User: The target is the bacterial ribosome assembly RNA-binding protein YhbY: MSEHTDLSGKQRRHLRSLAYGLKPTVSVGRQGLSQPVLASIQDAYNTAELVKIRLERAWEIDRKEAAAQLADATDSHLIQVLGRTVLLYRPDPDEPAIQLP

The starting antibody Fv, numbered sequentially along each chain, is: VH: QVQLQQSGPRLVRPSQTLSLTCAISGDSVSNDYALWSWIRQSPSRGLEWLGRTYVGDEENNDYAVSVKSRITVNPDTSRNQFTLQLNSVTPEDTALYYCARERQGDSPEGGFFFDYWGQGTLVTVSS VL: QSALTQPASVSGSPGQSITISCTGTSSNVGRSDNVNWYQQHPDKAPKVLLYEANKRPSGVSSRFSGSKSGNTASLTISGLQAEDQADYHCSSFAVGGPWVFGGGTKLTVL

Predicted structure:
Amino acid sequence: MSEHTDLSGKQRRHLRSLAYGLKPTVSVGRQGLSQPVLASIQDAYNTAELVKIRLERAWEIDRKEAAAQLADATDSHLIQVLGRTVLLYRPDPDEPAIQLP
Amino acid sequence: QVQLQQSGPRLVRPSQTLSLTCAISGDSVSNDYALWSWIRQSPSRGLEWLGRTYVGDEENNDYAVSVKSRITVNPDTSRNQFTLQLNSVTPEDTALYYCARERQGDSPEGGFFFDYWGQGTLVTVSS
Amino acid sequence: QSALTQPASVSGSPGQSITISCTGTSSNVGRSDNVNWYQQHPDKAPKVLLYEANKRPSGVSSRFSGSKSGNTASLTISGLQAEDQADYHCSSFAVGGPWVFGGGTKLTVL
């Protein structure tokens, strides 16, 4: 289980606004939360602090539960579930690019 | 095939609450791939998005900054509909109100757009 | 308030091509390809023509095409027909809410 400081509502809204228009770079299908999926999320974090994930209908799980599992497995903040899209946030611990209000 | 049918009052007095209902046929308000929005239109402001509901996650609904303090959008899964409630209206809230389904496209990029709209309800806010 | 800028009106003759512009900022139109176009006939609700700047939903004629460069998106209607006479609206993201619309363009077919 990941441990992290909760973000304020203002901070979460800021991150959602930065993510509007971002395209999903990771998809999760029938296999669900697998090592290839975890590797893809880590790869996305190599160049970004916000990662947008598409939950395919073939993964038969409640969307909020899926989002929580993805966030926990990647030590990420869960920012938003929009349709079947999940937004995760993980700042670089040394040189964060996104300035939170 | 999908149809959005609006209902609600056409005249509301200043300081009262505007309430509109959007009934859905040919789809479920709980559709995993859709979101449900309210949009209004006036000659002076054009089209103006007001807010969207995340069914099952309504505490995280998105609302336009201009109305955020006064607006609530609620789904009603038992009646397959969703509602707009706009508090403390003024004459500047006079507009043609639409409900709309917001859908993610099939492209890998998955952009969003409003593919089905209700018929519109002209609401006049006047004494 | 914040709105995308569109010409108020354009006109063309049947068979011609016309283009409608939609100019925003680097915070909306320039930020991503999430620019949509809607057609609205009198007394009717809007109907989507394009999403993601240039993608057509099923059932939309190939006479409608779109492009985007920098902070400006364009809708082109080729082979103009009488039924194309309508209002046209663009939309994009905005800070403070997920969508902002242009002021609309009235197309007259002569």
């Amino acid at each position: 289980m990941s441990e992290h400081t909760d973000l304020s509502g203002k901070q979460r809204r800021h991150l959602r606004s930065l993510a509007y228009g971002l395209k999903p770079t990771v998809s999760v299908g029938r296999q669900g939360l697998s090592q290839p999926v975890l590797a893809s999320i880590q790869d996305a974090y190599n160049t970004a602090e916000l990662v947008k994930i598409r939950l395919e209908r073939a993964w038969e799980i409640d969307r909020k539960e899926a989002a929580a599992q993805l966030a926990d497995a990647t030590d990420s903040h869960l920012i938003q579930v929009l349709g079947r899209t999940v937004l995760l946030y993980r700042p670089d611990p040394d040189e964060p690019a996104i300035q939170l209000p | 095939q999908v149809q959005l049918q609006q209902s609600g009052p056409r005249l509301v007095r200043p300081s009262q609450t505007l309430s509109l209902t959007c009934a859905i046929s040919g789809d479920s308000v709980s559709n995993d791939y859709a979101l449900w929005s309210w949009i209004r239109q006036s000659p002076s402001r054009g089209l103006e998005w007001l807010g969207r509901t995340y069914v099952g996650d309504e505490e995280n609904n998105d609302y336009a900054v201009s109305v955020k303090s006064r607006i609530t959008v609620n789904p009603d899964t038992s009646r397959n509909q969703f509602t707009l409630q706009l508090n403390s209206v003024t004459p500047e809230d006079t507009a043609l109100y639409y409900c709309a389904r917001e859908r993610q496209g099939d492209s890998p990029e998955g952009g969003f757009f409003f593919d089905y709209w209700g018929q519109g309800t002209l609401v006049t806010v006047s004494s | 308030q914040s709105a995308l800028t569109q010409p108020a009106s354009v006109s063309g003759s049947p068979g011609q091509s016309i283009t409608i512009s939609c100019t925003g900022t680097s915070s909306n139109v320039g930020r991503s390809d999430n620019v949509n176009w809607y057609q609205q006939h009198p007394d009717k609700a809007p109907k989507v023509l394009l999403y993601e700047a240039n993608k057509r939903p099923s059932g939309v004629s190939s006479r409608f095409s779109g492009s985007k460069s920098g902070n400006t998106a364009s809708l082109t209607i080729s082979g103009l027909q009488a039924e194309d006479q309508a209002d046209y609206h663009c939309s994009s993201f905005a800070v403070g809410g997920p969508w902002v619309f242009g002021g609309g363009t009235k197309l007259t077919v002569l």

Expert: All structures and binding outcomes here are predictions from modelled complexes, not measurements.

User: For the first trial, does light R31M give a stronger binder, a weaker binder or no change?

Expert: No change is predicted. Light Arg31 in CDR-L1 hydrogen-bonds to the backbone of target Leu18, whereas methionine only grazes target Gly21. Elsewhere, heavy Asp32 gains a salt bridge to target Arg63, which may offset the loss. The starting design remains the parent sequence.

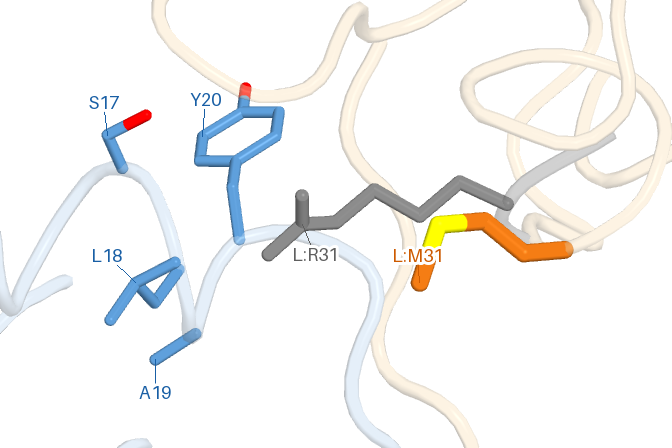
Light R31M near target Ser17 to Tyr20, with the old side chain gray, the new one orange and target residues blue. In every panel, a dashed line is a polar contact in that particular model; the text counts only contacts that most of the models share.

User: Is complex formation favoured or disfavoured by heavy L35S with heavy Q104S?

Expert: Neither, in the prediction. Heavy Leu35 in CDR-H1 rests against target Leu82, and heavy Gln104 in CDR-H3 brushes target Arg54 and Thr85. Neither serine holds a contact, but the binder shifts and forms possibly compensating salt bridges to target Arg57 and Arg63. Neither mutation is kept.

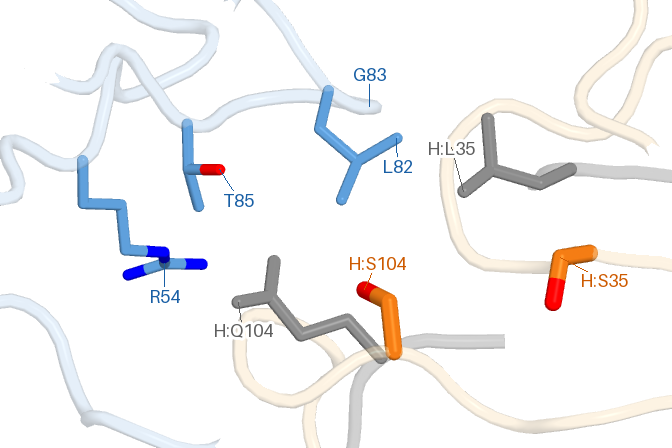
Heavy L35S and Q104S with target Arg54, Leu82, Gly83 and Thr85.

User: What is the expected outcome of heavy G110L?

Expert: Binding is likely improved over the parent sequence. In CDR-H3, glycine hardly reaches target Arg54, while leucine lies against target Arg54, Arg84 and Thr85. Arginine has a hydrocarbon stem beneath its charged tip, which plausibly suits a nonpolar neighbour. Heavy Asp32 and Asp106 also gain salt bridges to target Arg63 and Arg84, respectively. The mutation is carried forward.

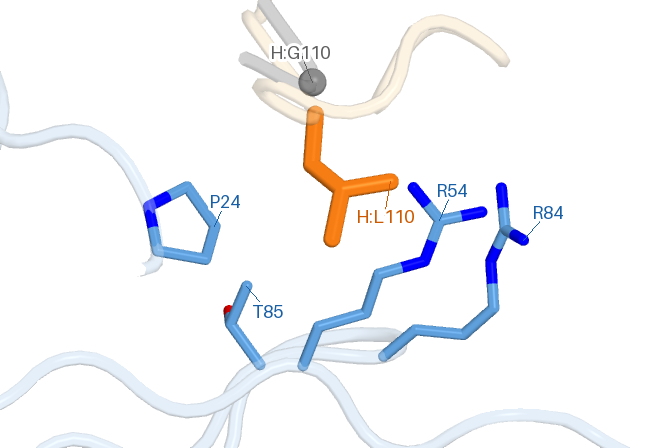
Heavy G110L with target Pro24, Arg54, Arg84 and Thr85.

User: Is heavy G56P likely to strengthen binding?

Expert: Yes, that is the prediction. This CDR-H2 glycine has no lasting contact, whereas proline makes a backbone hydrogen bond to target Lys64. Nearby, heavy Tyr54 trades target Arg16 for target Leu82 and Gly83, and heavy Glu59 pairs with target Arg12. Proline restricts the backbone, so it may settle the loop in a useful shape. It joins the parent sequence.

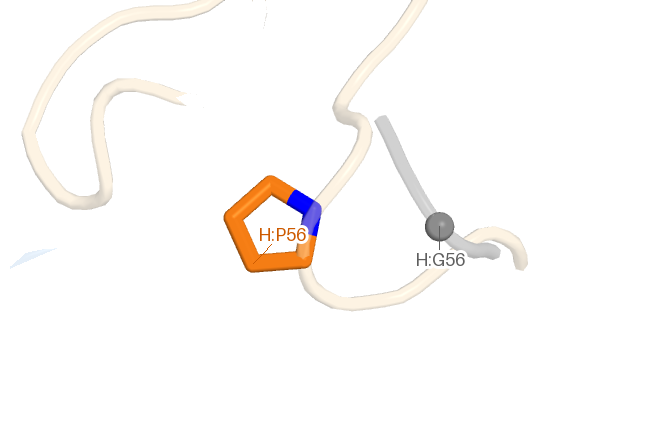
Heavy G56P, with the old binder laid onto the new pose and no target residue close enough to draw.

User: Can heavy Y54V with heavy P108W out-bind the parent sequence?

Expert: No, it is predicted to fall far short. Valine loses the tyrosine's hydrogen bond to the backbone of target Gly83 and only skims target Val81 and Leu82. In CDR-H3, tryptophan presses on target Arg54, which proline merely brushed. Losing the tyrosine is a plausible cause, though this trial cannot separate the mutations. Both are dropped.

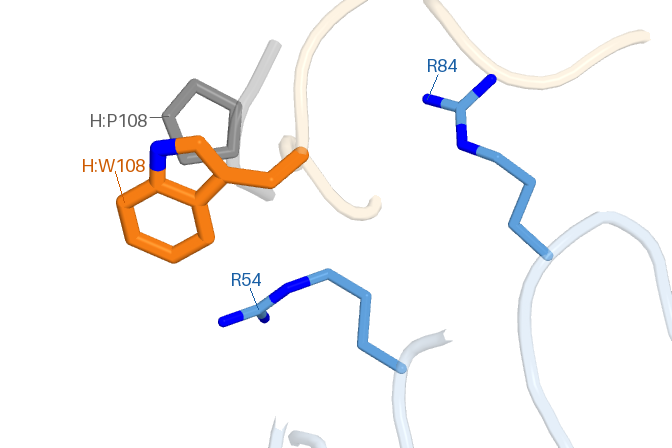
Heavy P108W with target Arg54 and Arg84, the old binder laid onto the new pose.

User: Does heavy E59D with heavy E109N bind less or more avidly?

Expert: About equally avidly, as modelled. Heavy Glu59 in CDR-H2 forms salt bridges with target Arg12 and Arg16; the shorter aspartate has just a backbone hydrogen bond to the latter. In CDR-H3, heavy Asn109 stays against target Lys23 without the glutamate's salt bridge. These charge pairs may add little, perhaps because water competes for them. The parent sequence stands.

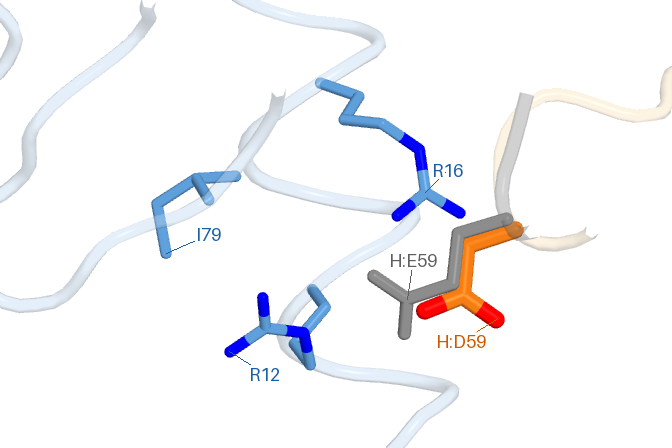
Heavy E59D with target Arg12, Arg16 and Ile79.

User: How does heavy E109N with light F93P sort: stronger, weaker or unchanged?

Expert: It is a stronger predicted binder. Asparagine again touches target Lys23 without a salt bridge, and proline in CDR-L3 meets target Tyr20 as phenylalanine did. The contacts do not explain the gain. The previous tie hints at the proline, but neither mutation is tested alone. Both are kept.

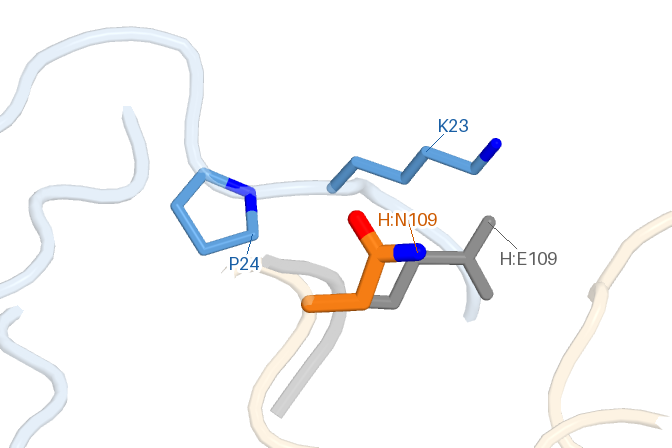
Heavy E109N with target Lys23 and Pro24.

User: Do heavy S107Q and light P93F together favour or disfavour the complex?

Expert: They are predicted to disfavour it. Heavy Ser107 in CDR-H3 has no stable contact, while glutamine leans on and hydrogen-bonds to target Arg54. The restored phenylalanine still meets target Tyr20. Heavy Asp106 loses its salt bridge to target Arg84, and either that or removing the proline could outweigh the new bond. Both are discarded.

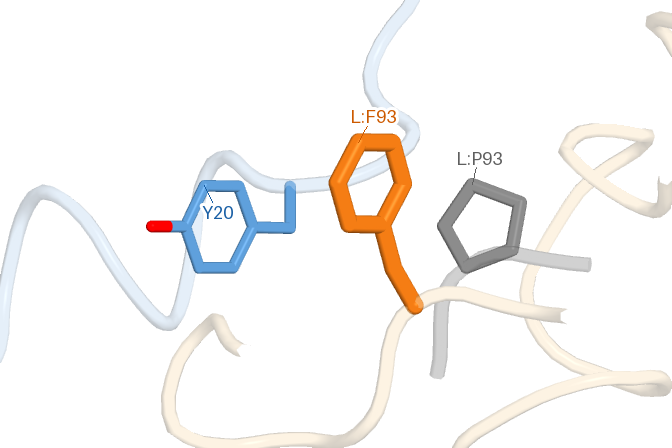
Light P93F with target Tyr20.

User: What binding outcome is expected from heavy Y54I?

Expert: It is likely to be greatly impaired relative to the parent sequence. Isoleucine contacts target Leu82 and Gly83 but cannot make the tyrosine's hydrogen bond to the target backbone. The binder shifts, and heavy Asp32 swaps target Arg63 for Arg57. Hydrophobic contact alone seems insufficient here; the ring and hydroxyl probably help hold the pose. Tyrosine stays.

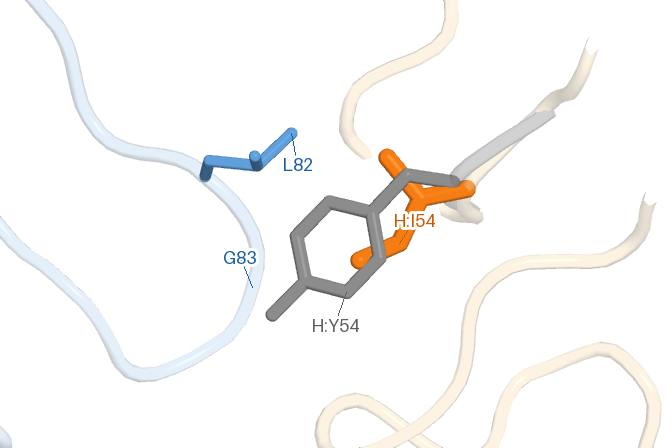
Heavy Y54I with target Leu82 and Gly83, the old binder laid onto the new pose.

User: Can heavy L35F with heavy L110G beat the parent sequence?

Expert: No, its predicted binding is far weaker. Phenylalanine preserves the contact with target Leu82, but glycine gives up the leucine's fit against target Arg54 and Arg84. Heavy Gly105 and Asp106 also lose their bonds to target Arg84. This agrees with the earlier benefit of heavy Leu110, although phenylalanine may contribute to the drop. Neither is adopted.

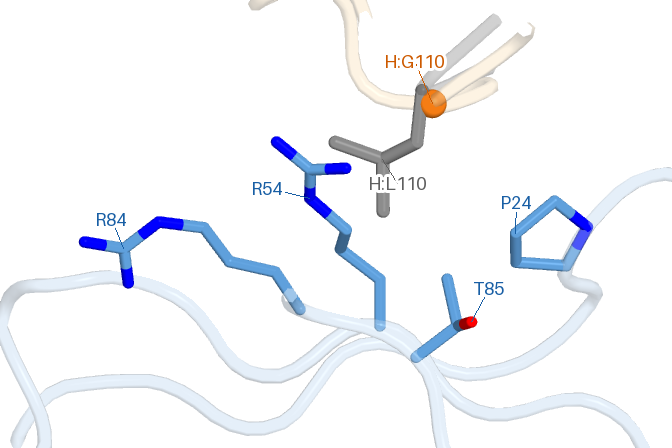
Heavy L110G with target Pro24, Arg54, Arg84 and Thr85.

User: Is binding less or more avid with heavy D32E and light P93L?

Expert: It is computed to be about equally avid. In CDR-H1, glutamate keeps the salt bridge to target Arg63 and adds a backbone hydrogen bond with target Gly83, but approaches the like-charged target Asp62. Leucine loses the proline's contact with target Tyr20 and only grazes target Gly21. Gains and losses may cancel, and the parent sequence is unchanged.

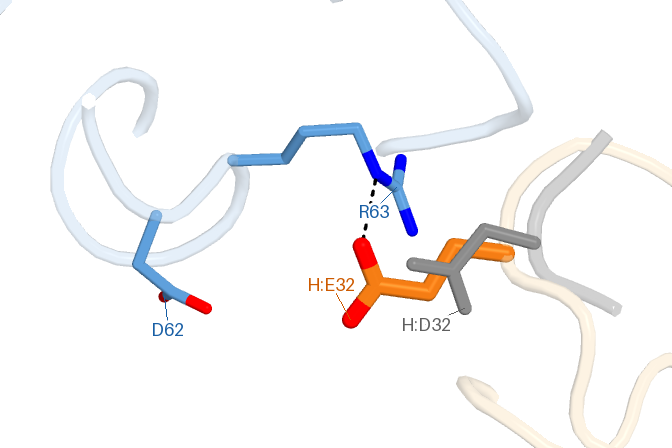
Heavy D32E with target Asp62 and Arg63.

User: Is heavy G105S with light G97V a stronger binder, a weaker one or no different?

Expert: A stronger binder, by prediction. Serine in CDR-H3 loses the glycine's backbone hydrogen bond to target Arg84, and valine in CDR-L3 brushes target Tyr20 just as glycine did. Those contacts do not account for the gain. It may be indirect, since heavy framework Asp62 now sits against target Tyr20, and heavy Gln104 against target Gly83. Both mutations go forward.

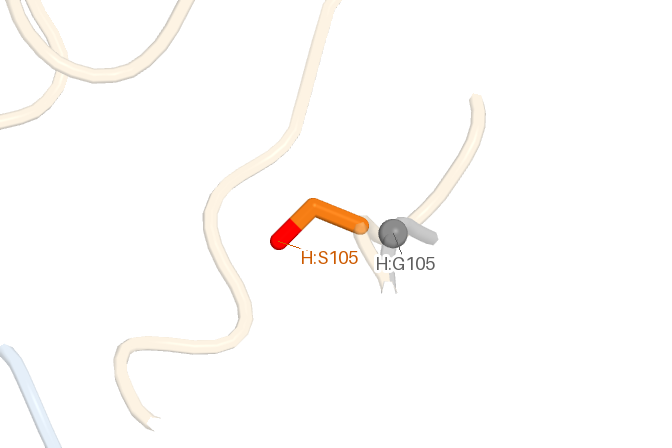
Heavy G105S, with no target residue close enough to draw.

User: Is complex formation favoured or disfavoured by heavy Y33R with light N34Y?

Expert: Neither; modelled formation is essentially unaffected. Arginine in CDR-H1 keeps the tyrosine's contacts with target Gly83 and Arg84 but nears the positive target Arg57. Light Asn34 in CDR-L1 has no persistent contact, whereas tyrosine lies along target Gly21 to Lys23 and hydrogen-bonds to the backbone of target Leu22. Repulsion may offset that added contact. Neither is retained.

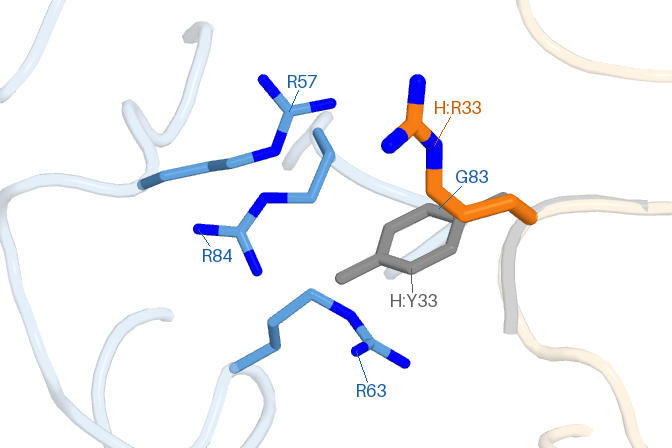
Heavy Y33R with target Arg57, Arg63, Gly83 and Arg84.

User: What is expected of heavy Y33F?

Expert: Binding is likely comparable to the parent sequence. Phenylalanine still covers target Gly83 and Arg84 and also reaches target Arg63, suggesting that the hydroxyl is dispensable at this position. The parent sequence keeps tyrosine.

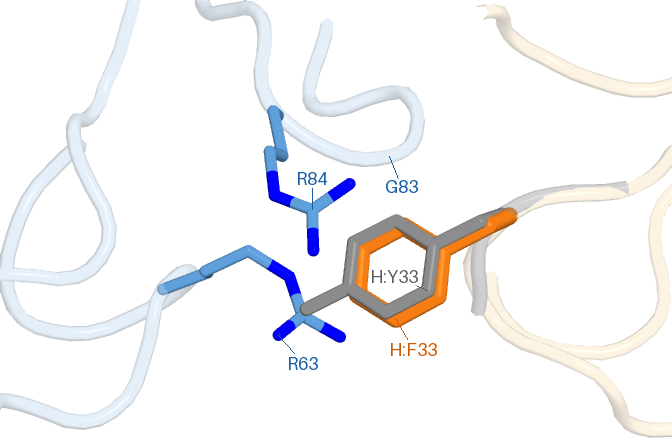
Heavy Y33F with target Arg63, Gly83 and Arg84.

User: Is heavy D32E alone likely to strengthen binding?

Expert: No, it is predicted to be neutral. Both acids form a salt bridge with target Arg63 and a backbone hydrogen bond with target Gly83, so the site appears to accept either length. Aspartate stays.

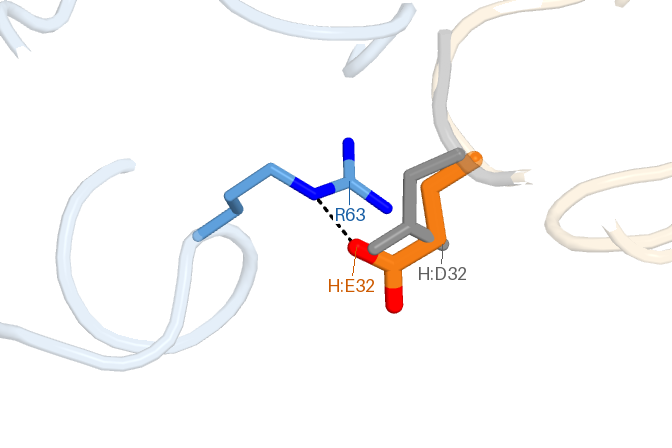
Heavy D32E with target Arg63.

User: Can light V95L with light G96V out-bind the parent sequence?

Expert: No, the prediction is a tie. In CDR-L3, leucine firms up a faint contact with target Leu18, while light Val96 keeps the glycine's backbone hydrogen bond with target Ser17 and nestles against it. Light Asp33 loses its salt bridge to target Lys23, possibly cancelling any benefit. Neither mutation is kept.

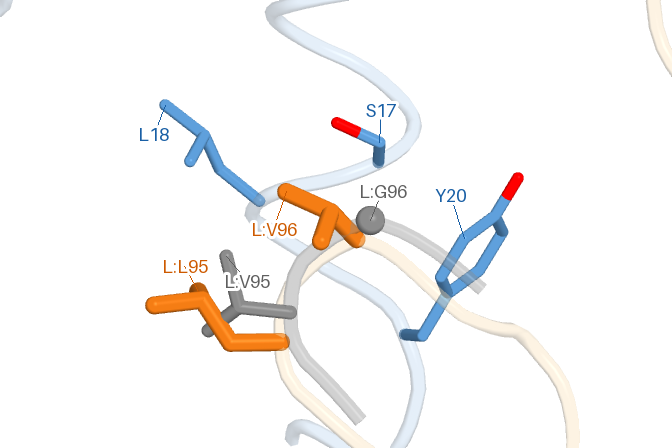
Light V95L and G96V with target Ser17, Leu18 and Tyr20.

User: Does heavy D32G with heavy L35A bind less or more avidly?

Expert: Far less avidly, as modelled. Glycine makes backbone hydrogen bonds but loses the salt bridge and side-chain contact with target Arg63. Alanine no longer reaches target Leu82, and heavy Asn60 loses contacts with target Gln80 and Leu82. Serine was tolerated at heavy position 35, which points toward the lost acid, but that trial had a different background and a shifted pose. Both are dropped.

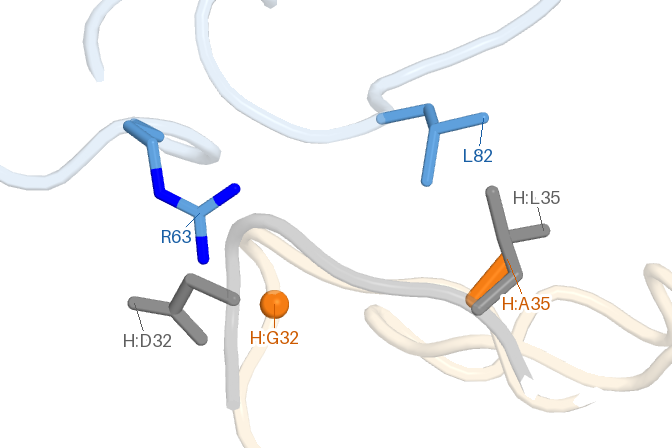
Heavy D32G and L35A with target Arg63 and Leu82.

User: Where does light V95T fall: stronger, weaker or no change?

Expert: No change is expected. Threonine resembles valine in size, and both only skim target Ser17 and Leu18, so polarity seems to matter little here. Valine stays.

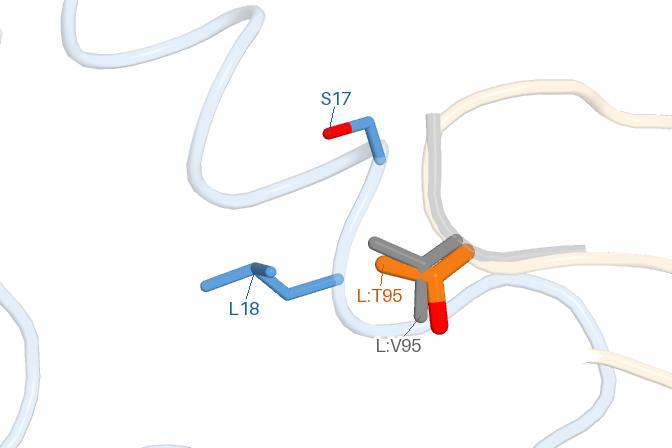
Light V95T with target Ser17 and Leu18.

User: Which design is best overall?

Expert: It carries heavy G56P, G105S, E109N and G110L with light F93P and G97V. Its predicted binding is far better than the starting design's, and its interface is modelled with confidence.

Its sequence is: VH: QVQLQQSGPRLVRPSQTLSLTCAISGDSVSNDYALWSWIRQSPSRGLEWLGRTYVPDEENNDYAVSVKSRITVNPDTSRNQFTLQLNSVTPEDTALYYCARERQSDSPNLGFFFDYWGQGTLVTVSS VL: QSALTQPASVSGSPGQSITISCTGTSSNVGRSDNVNWYQQHPDKAPKVLLYEANKRPSGVSSRFSGSKSGNTASLTISGLQAEDQADYHCSSPAVGVPWVFGGGTKLTVL

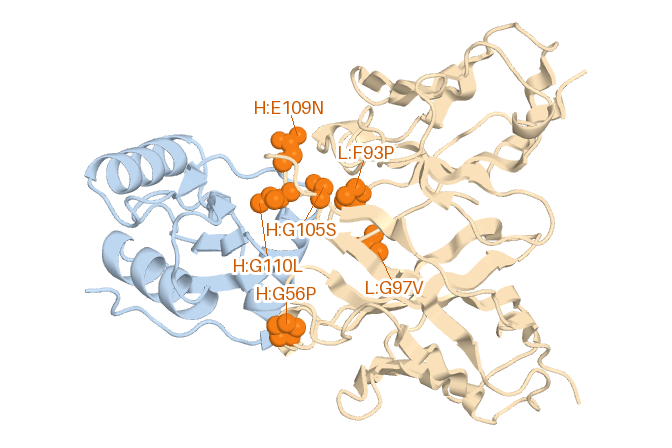
The whole final complex, with the target pale blue, the binder pale orange and side chains that differ from the start as orange spheres.

User: What does this target want from a binder?

Expert: The predictions favour a close fit around target Leu82 to Thr85 and the neighbouring arginines. Single mutations give the clearest support to heavy Tyr54, which meets target Leu82 and bonds to the backbone of target Gly83; heavy Leu110, which lays nonpolar bulk against target Arg54 and Arg84; and heavy Pro56, which probably shapes CDR-H2. Either acid suits heavy position 32, facing target Arg63, and either tyrosine or phenylalanine suits heavy position 33. Heavy Leu35, Asn60 and Phe112 also surround target Leu82.

Along target Tyr20 to Lys23, the predictions favour light Pro93 together with neutral heavy Asn109. Heavy Ser105 and light Val97 are likewise supported only as a pair.

They argue against valine or isoleucine at heavy position 54, glycine at heavy position 110, and trimming heavy positions 32 and 35 together. Although this face of the target is rich in positive charge, some salt bridges appear dispensable, and extra contacts alone do not reliably improve predicted binding.